Student: The target is an SH3 domain-containing protein from Enterobacterales, possibly just one domain of it: MKALIILLLSFSPMISHAEDYCSSVSDKADTERAIIPSSDSGYKVSGKGRAYFYSAPDEKCAIKNLFIIPGDLVNASADYNNYTYIMYFTKDGKDVEGWVKSNQLTPTGTGIGPSDNN

The starting binder is this nanobody, numbered sequentially rather than by an antibody scheme: QVQLQESGGGLVQSGGSLRLSCAASRNASRIRSMGWYRQAPGNQRELVASIMIDGFIYYVDSVKGRFTISRDIAENTVYLQMNSLNPEDTAVYYCKGIAPPAGYLVDYWGKGTQVTVSS

How does it sit?

Tutor: Every structure and outcome here is computed, with nothing measured at the bench. The binder's CDR2 lies across the target's strands, with M52, F56 and Y58 against a patch including target Y85, M87 and F89. Binder R30, R32, D54 and K96 form salt bridges with target D27, D30, R33 and D95, respectively. Framework Y37 and L47 meet target G93 to D95, while CDR3 reaches target E19, S55 and I63.

Student: Is S33N, in CDR1, likely to make the binder stickier?

Tutor: No, likely far less sticky. The serine hydrogen-bonds to target E97, and with asparagine no reliable pose emerges. Perhaps that spot needs a small hydroxyl side chain.

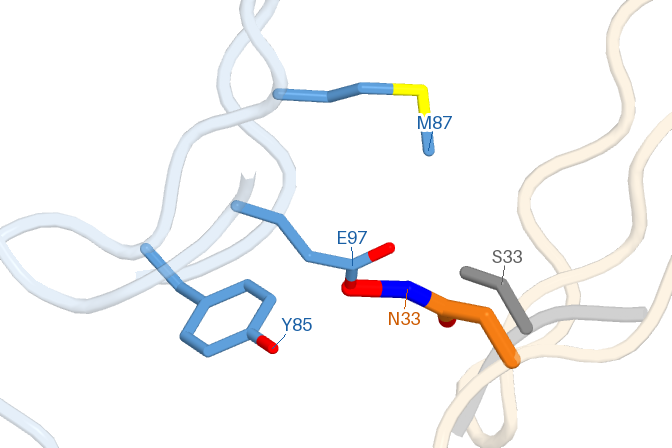
S33N near target Y85, M87 and E97, with the old side chain gray, the new one orange and target residues blue. Throughout, dashed lines are the polar contacts of just the one model drawn; some don't hold up in repeat predictions, and the text doesn't count them.

Student: Is I53T/Y58L, in CDR2, harmful or helpful to the complex?

Tutor: Very harmful, the prediction says. Binder I53 only grazes target R33, but Y58 rests on target F89, P114 and S115. Losing that ring could matter, though the variant cannot be placed confidently and neither swap is isolated.

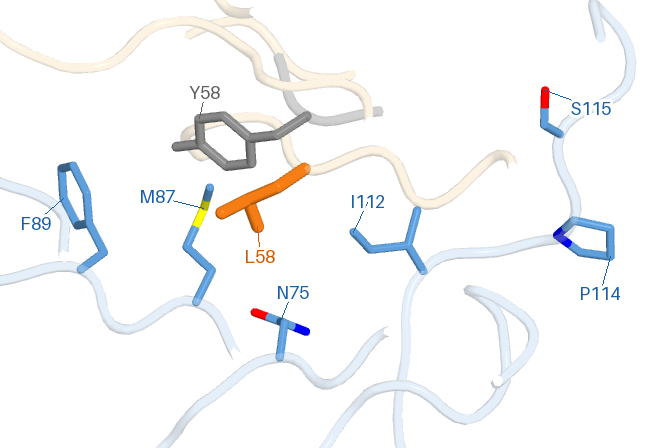
Y58L beside target F89, P114 and S115.

Student: Give me a call on M52L/D54E/G103T: keep, cut or indifferent?

Tutor: Keep; predicted binding improves, making this the best design so far. In CDR2, L52 retains target Y85 and M87. The longer E54 keeps the salt bridge to target R33 and hydrogen bond to S77, adding packing on R33 and A78 despite nearing negative D30. In CDR3, T103 loses glycine's backbone bond to target S55. Binder F56 also gains target S41 and I112, so broader packing may explain the result.

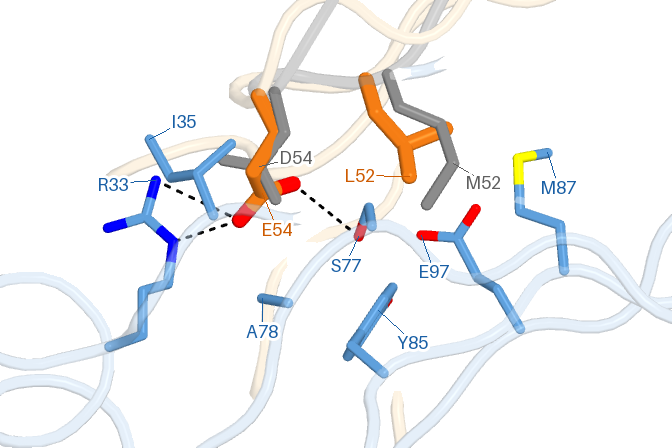
D54E and M52L among target R33, S77, Y85 and M87.

Student: Does A102G, in CDR3, undermine the best design so far?

Tutor: No, it is predicted to keep pace. Glycine turns a faint touch on target S55 into a backbone hydrogen bond, but binder Y37 slips off target K94. Alanine stays.

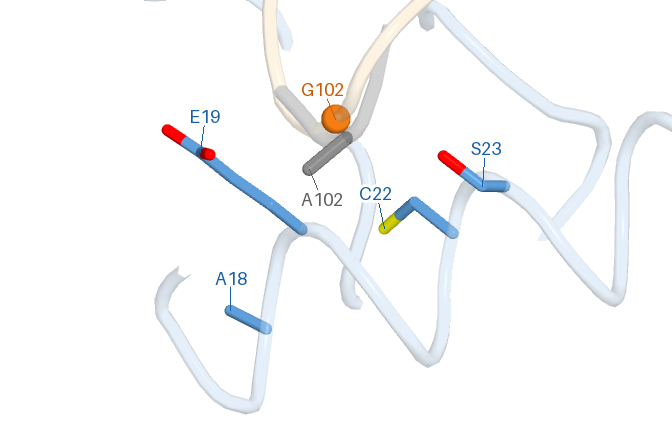
A102G near target E19, C22 and S23.

Student: Would R32G/I53L/F56Y make it stickier?

Tutor: No, likely much less sticky, with no trustworthy pose. Glycine removes the salt bridge to target D30 and packing on Y85, while tyrosine adds a hydroxyl to a ring nestled against target M87, F89 and I112. Either could hurt, and I53L's share is unknown.

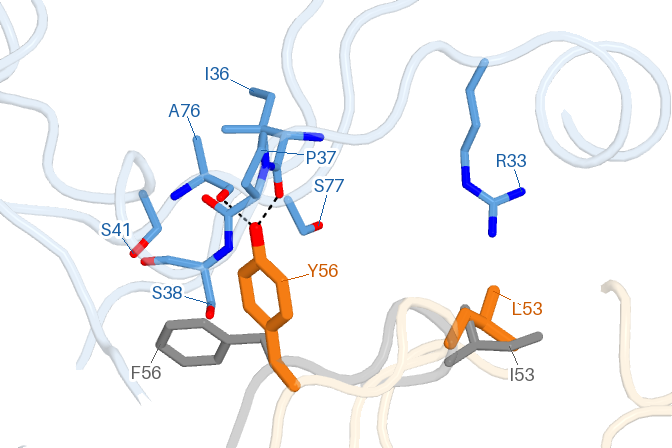
F56Y and I53L near target R33, S38 and S41.

Student: Is E54D/A102G harmful or helpful?

Tutor: Harmful, as modelled. Since A102G alone is neutral, E54D is the likely cause. Aspartate still pairs with target R33 but stops packing on it and A78, suggesting that glutamate's extra length matters.

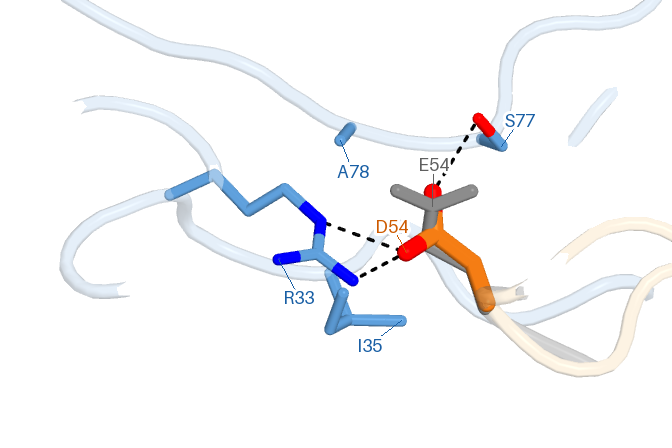
E54D against target R33, I35, S77 and A78.

Student: Your call on I53W/K96R?

Tutor: Cut; expected binding worsens. Tryptophan presses on target R33, and binder E54 loses its packing there. In CDR3, arginine keeps lysine's salt bridge to target D95 and adds a backbone hydrogen bond. Crowding by tryptophan is plausible, but unproven.

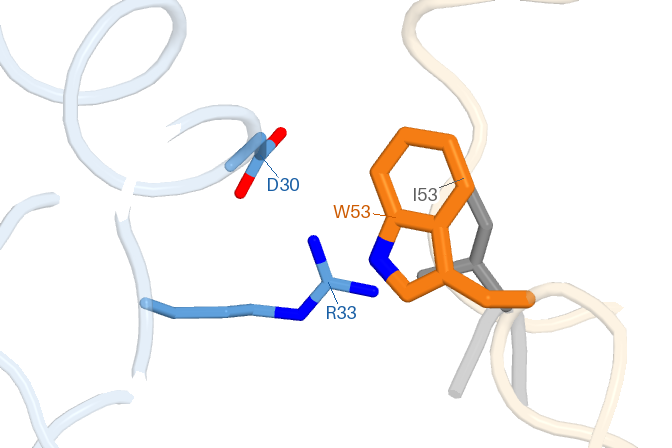
I53W beside target D30 and R33.

Student: Does Y59H, in CDR2, undermine anything?

Tutor: No, it holds level in the prediction. Packing on target N117 gives way to a hydrogen bond with its backbone, apparently an even trade. Tyrosine stays.

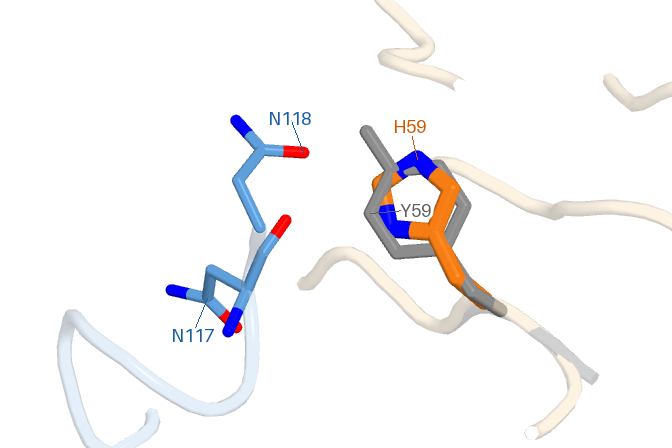
Y59H beside target N117 and N118.

Student: Is I98R/Y104F/L105N, all in CDR3, likely to be stickier?

Tutor: No, likely less sticky, even though arginine adds salt bridges to target D95 and E97. Neither ring at binder 104 makes steady contact, and asparagine exchanges leucine's light touch on target I63 and E97 for one on L66. Burying polar groups may cost more than it returns, but the contacts don't settle it.

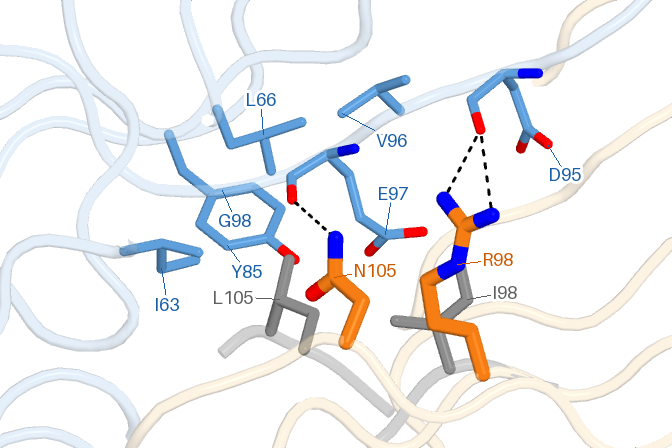
I98R and L105N near target L66, D95 and E97.

Student: Is Y59I harmful or helpful?

Tutor: Neither; the prediction is roughly neutral, so it isn't adopted. Isoleucine lies on target N117 as tyrosine does, suggesting the ring is dispensable.

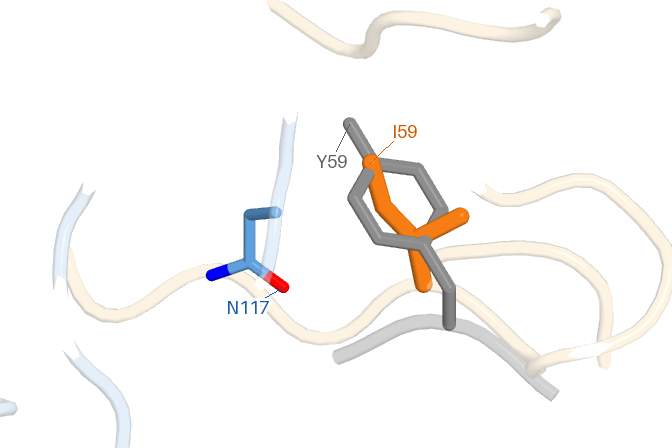
Y59I against target N117.

Student: Keep or cut I53Y?

Tutor: Cut; predicted binding worsens sharply. Where isoleucine hardly touches, tyrosine hydrogen-bonds to target D30 and packs on R33, A78 and Y85. But binder L52 loses target Y85, so the bulky ring may be displacing a more useful neighbour.

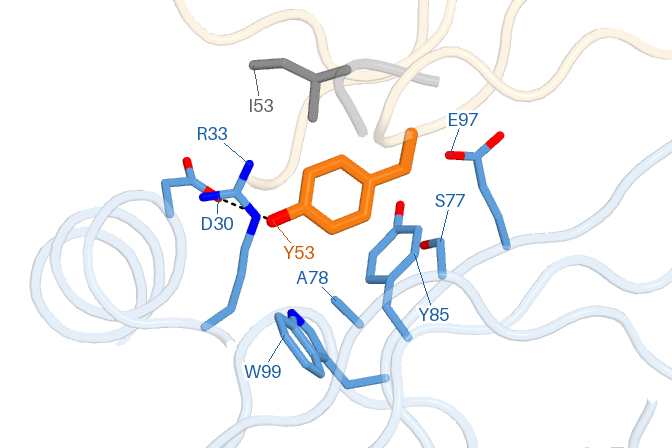
I53Y among target D30, R33, A78 and Y85.

Student: Does I98V undermine what already works?

Tutor: No, it is predicted to build on it, and becomes the best design so far. Valine still packs on target E97, and binder S50 regains a hydrogen bond to target D95 that the starting design has. One carbon fewer may let this face settle closer.

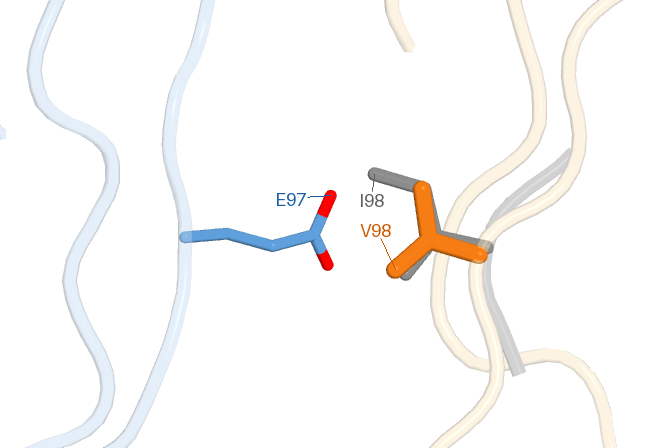
I98V against target E97.

Student: Would R32H/Y59L/K96Q be stickier?

Tutor: No, likely far less sticky, and its placement is uncertain. It gives up the positive charges paired with target D30 and D95. Those seem likelier causes than Y59L, since binder 59 accepts other side chains.

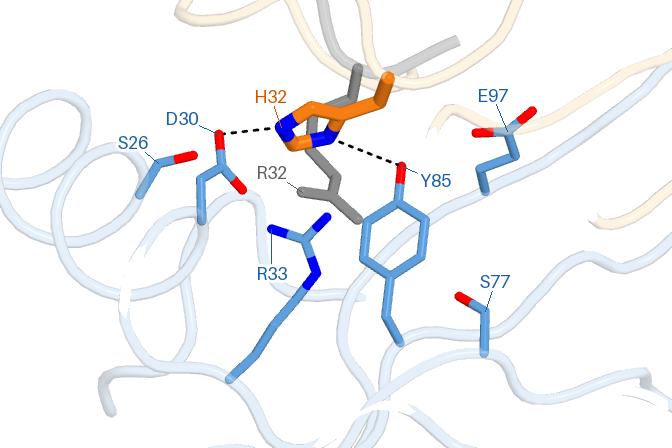
R32H near target D30, R33 and Y85.

Student: Is P101H/L105M, in CDR3, harmful or helpful?

Tutor: Helpful by prediction, giving a new best design so far. Proline only brushes target E19, whereas histidine packs on it and supplies a hydrogen bond. Flexible methionine keeps target S55 and exchanges I63 and E97 for Y85. Binder T103 also settles onto target C61. Either swap, or both, could be responsible.

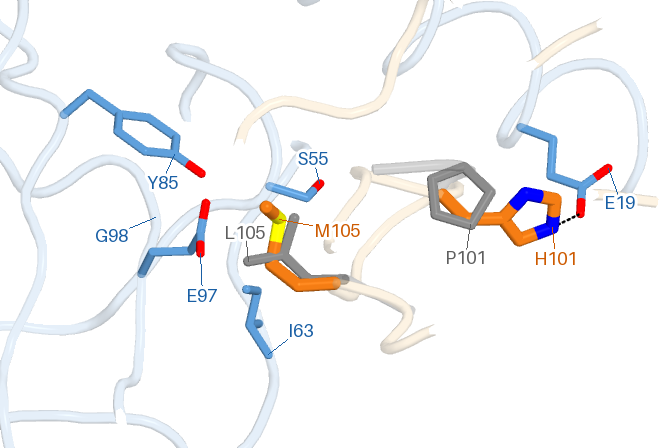
L105M and P101H near target E19, S55 and Y85.

Student: And your call on R30Y, in CDR1?

Tutor: Indifferent; computed binding is flat. The salt bridge to target D27 dwindles to a glancing contact, so it probably contributes little. Arginine stays.

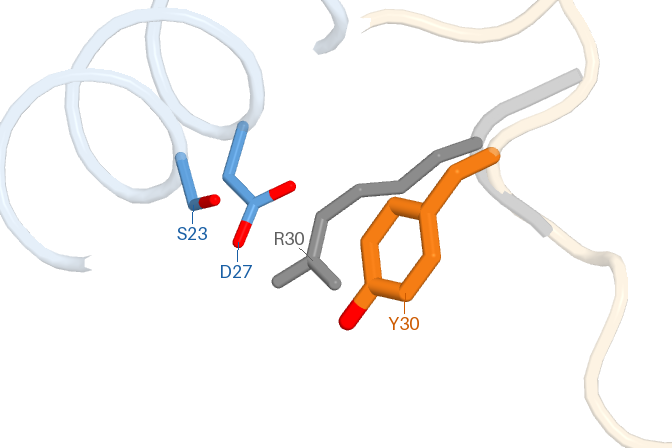
R30Y near target S23 and D27.

Student: Does I53L/I57V/Y59V, in CDR2, undermine the best design so far?

Tutor: No, it is expected to keep pace, and isn't carried forward. Binder 53 and 57 still only skim the target, and V59 lets go of target N117. These modest hydrophobic side chains seem tolerated, which points to R32G or F56Y in the earlier variant containing I53L.

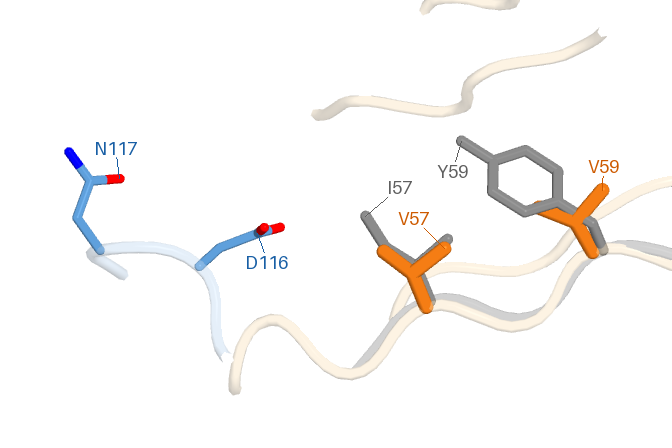
I57V and Y59V near target D116 and N117.

Student: Is Y104A likely to make it stickier?

Tutor: No, likely unchanged, so tyrosine remains. Both side chains merely graze target S55 and I63, suggesting the ring does little at the interface.

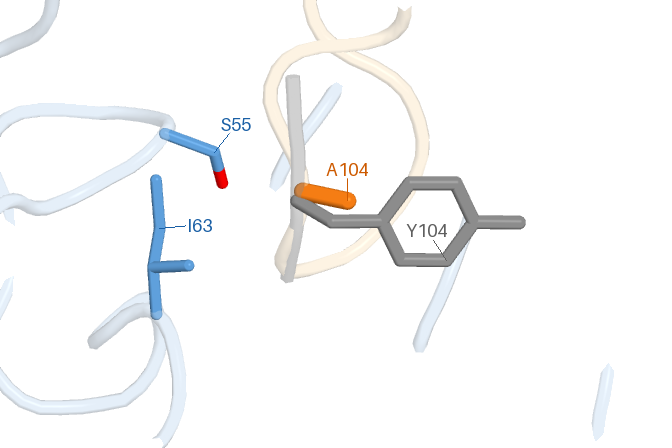
Y104A near target S55 and I63.

Student: Is I53D harmful or helpful?

Tutor: Harmful, according to the prediction. Aspartate forms a salt bridge with target R33, but binder E54 loses its packing there and its hydrogen bond to target S77. The adjacent acids may compete for one arginine.

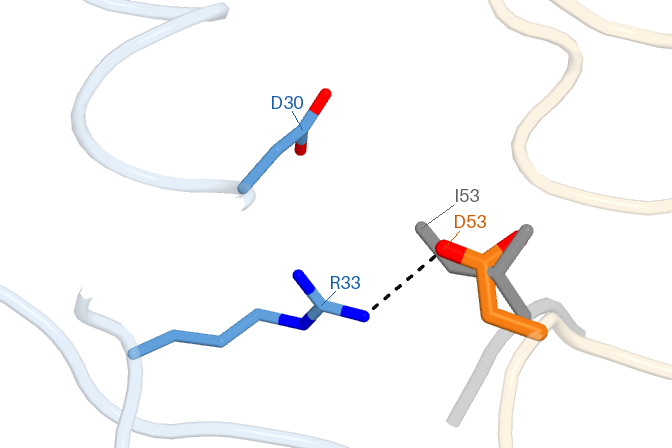
I53D beside target D30 and R33.

Student: Keep or cut S33L/Y59R?

Tutor: Cut; modelled binding worsens. Leucine replaces the hydrogen bond to target E97 with packing on M87 and E97, while arginine leaves target N117 for the backbone of D116. Binder Y37, L47 and M105 each lose a contact. Given the S33N result, I suspect S33L, though this pair cannot prove it.

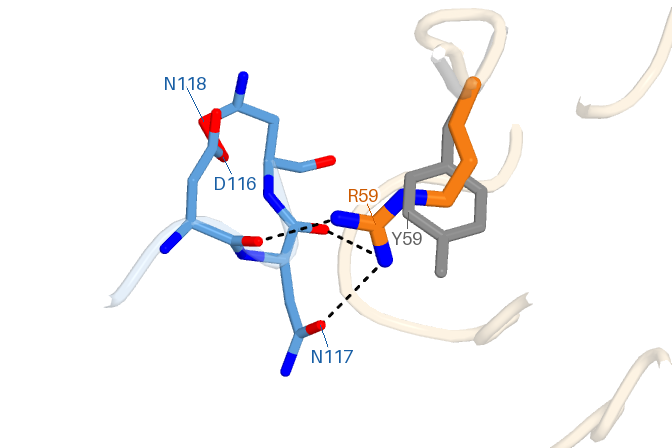
Y59R near target D116, N117 and N118.

Student: Which design comes out best overall?

Tutor: The one carrying M52L/D54E/I98V/P101H/G103T/L105M, predicted to bind far better than the start, with a confidently modelled interface: QVQLQESGGGLVQSGGSLRLSCAASRNASRIRSMGWYRQAPGNQRELVASILIEGFIYYVDSVKGRFTISRDIAENTVYLQMNSLNPEDTAVYYCKGVAPHATYMVDYWGKGTQVTVSS

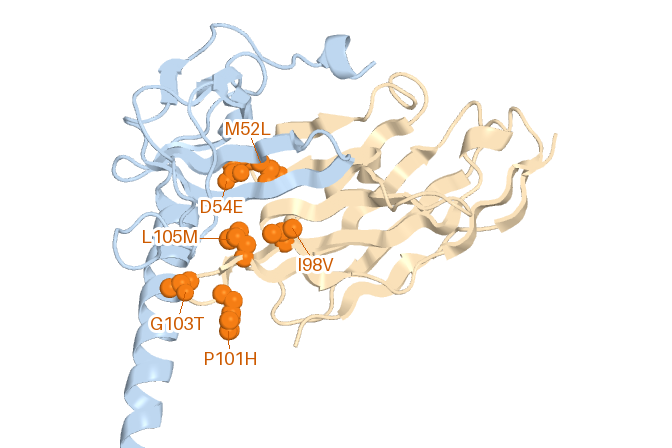
The final complex, with the target pale blue, the binder pale orange and side chains differing from the start as orange spheres.

Student: So what does this target want from a binder?

Tutor: The predictions favor hydrophobic cover over target Y85, M87 and F89, supplied by binder L52, F56 and Y58, beside a glutamate at 54 long enough to lie along target R33. Facing target E97, they favor serine at 33 and a compact valine at 98. Positive charges at binder 32 and 96 look worth preserving for target D30 and D95, though that evidence comes from combined swaps. The same caveat covers L52, F56, Y58 and the pairing of H101 with M105. Framework Y37 and L47 remain against target G93 to D95, but are untested.

Binder 30, 59 and 104 appear forgiving. Avoid large rings or an acid at 53, and bulkier side chains at 33. New salt bridges and hydrogen bonds bring no predicted gain in several variants where neighbours lose their own contacts.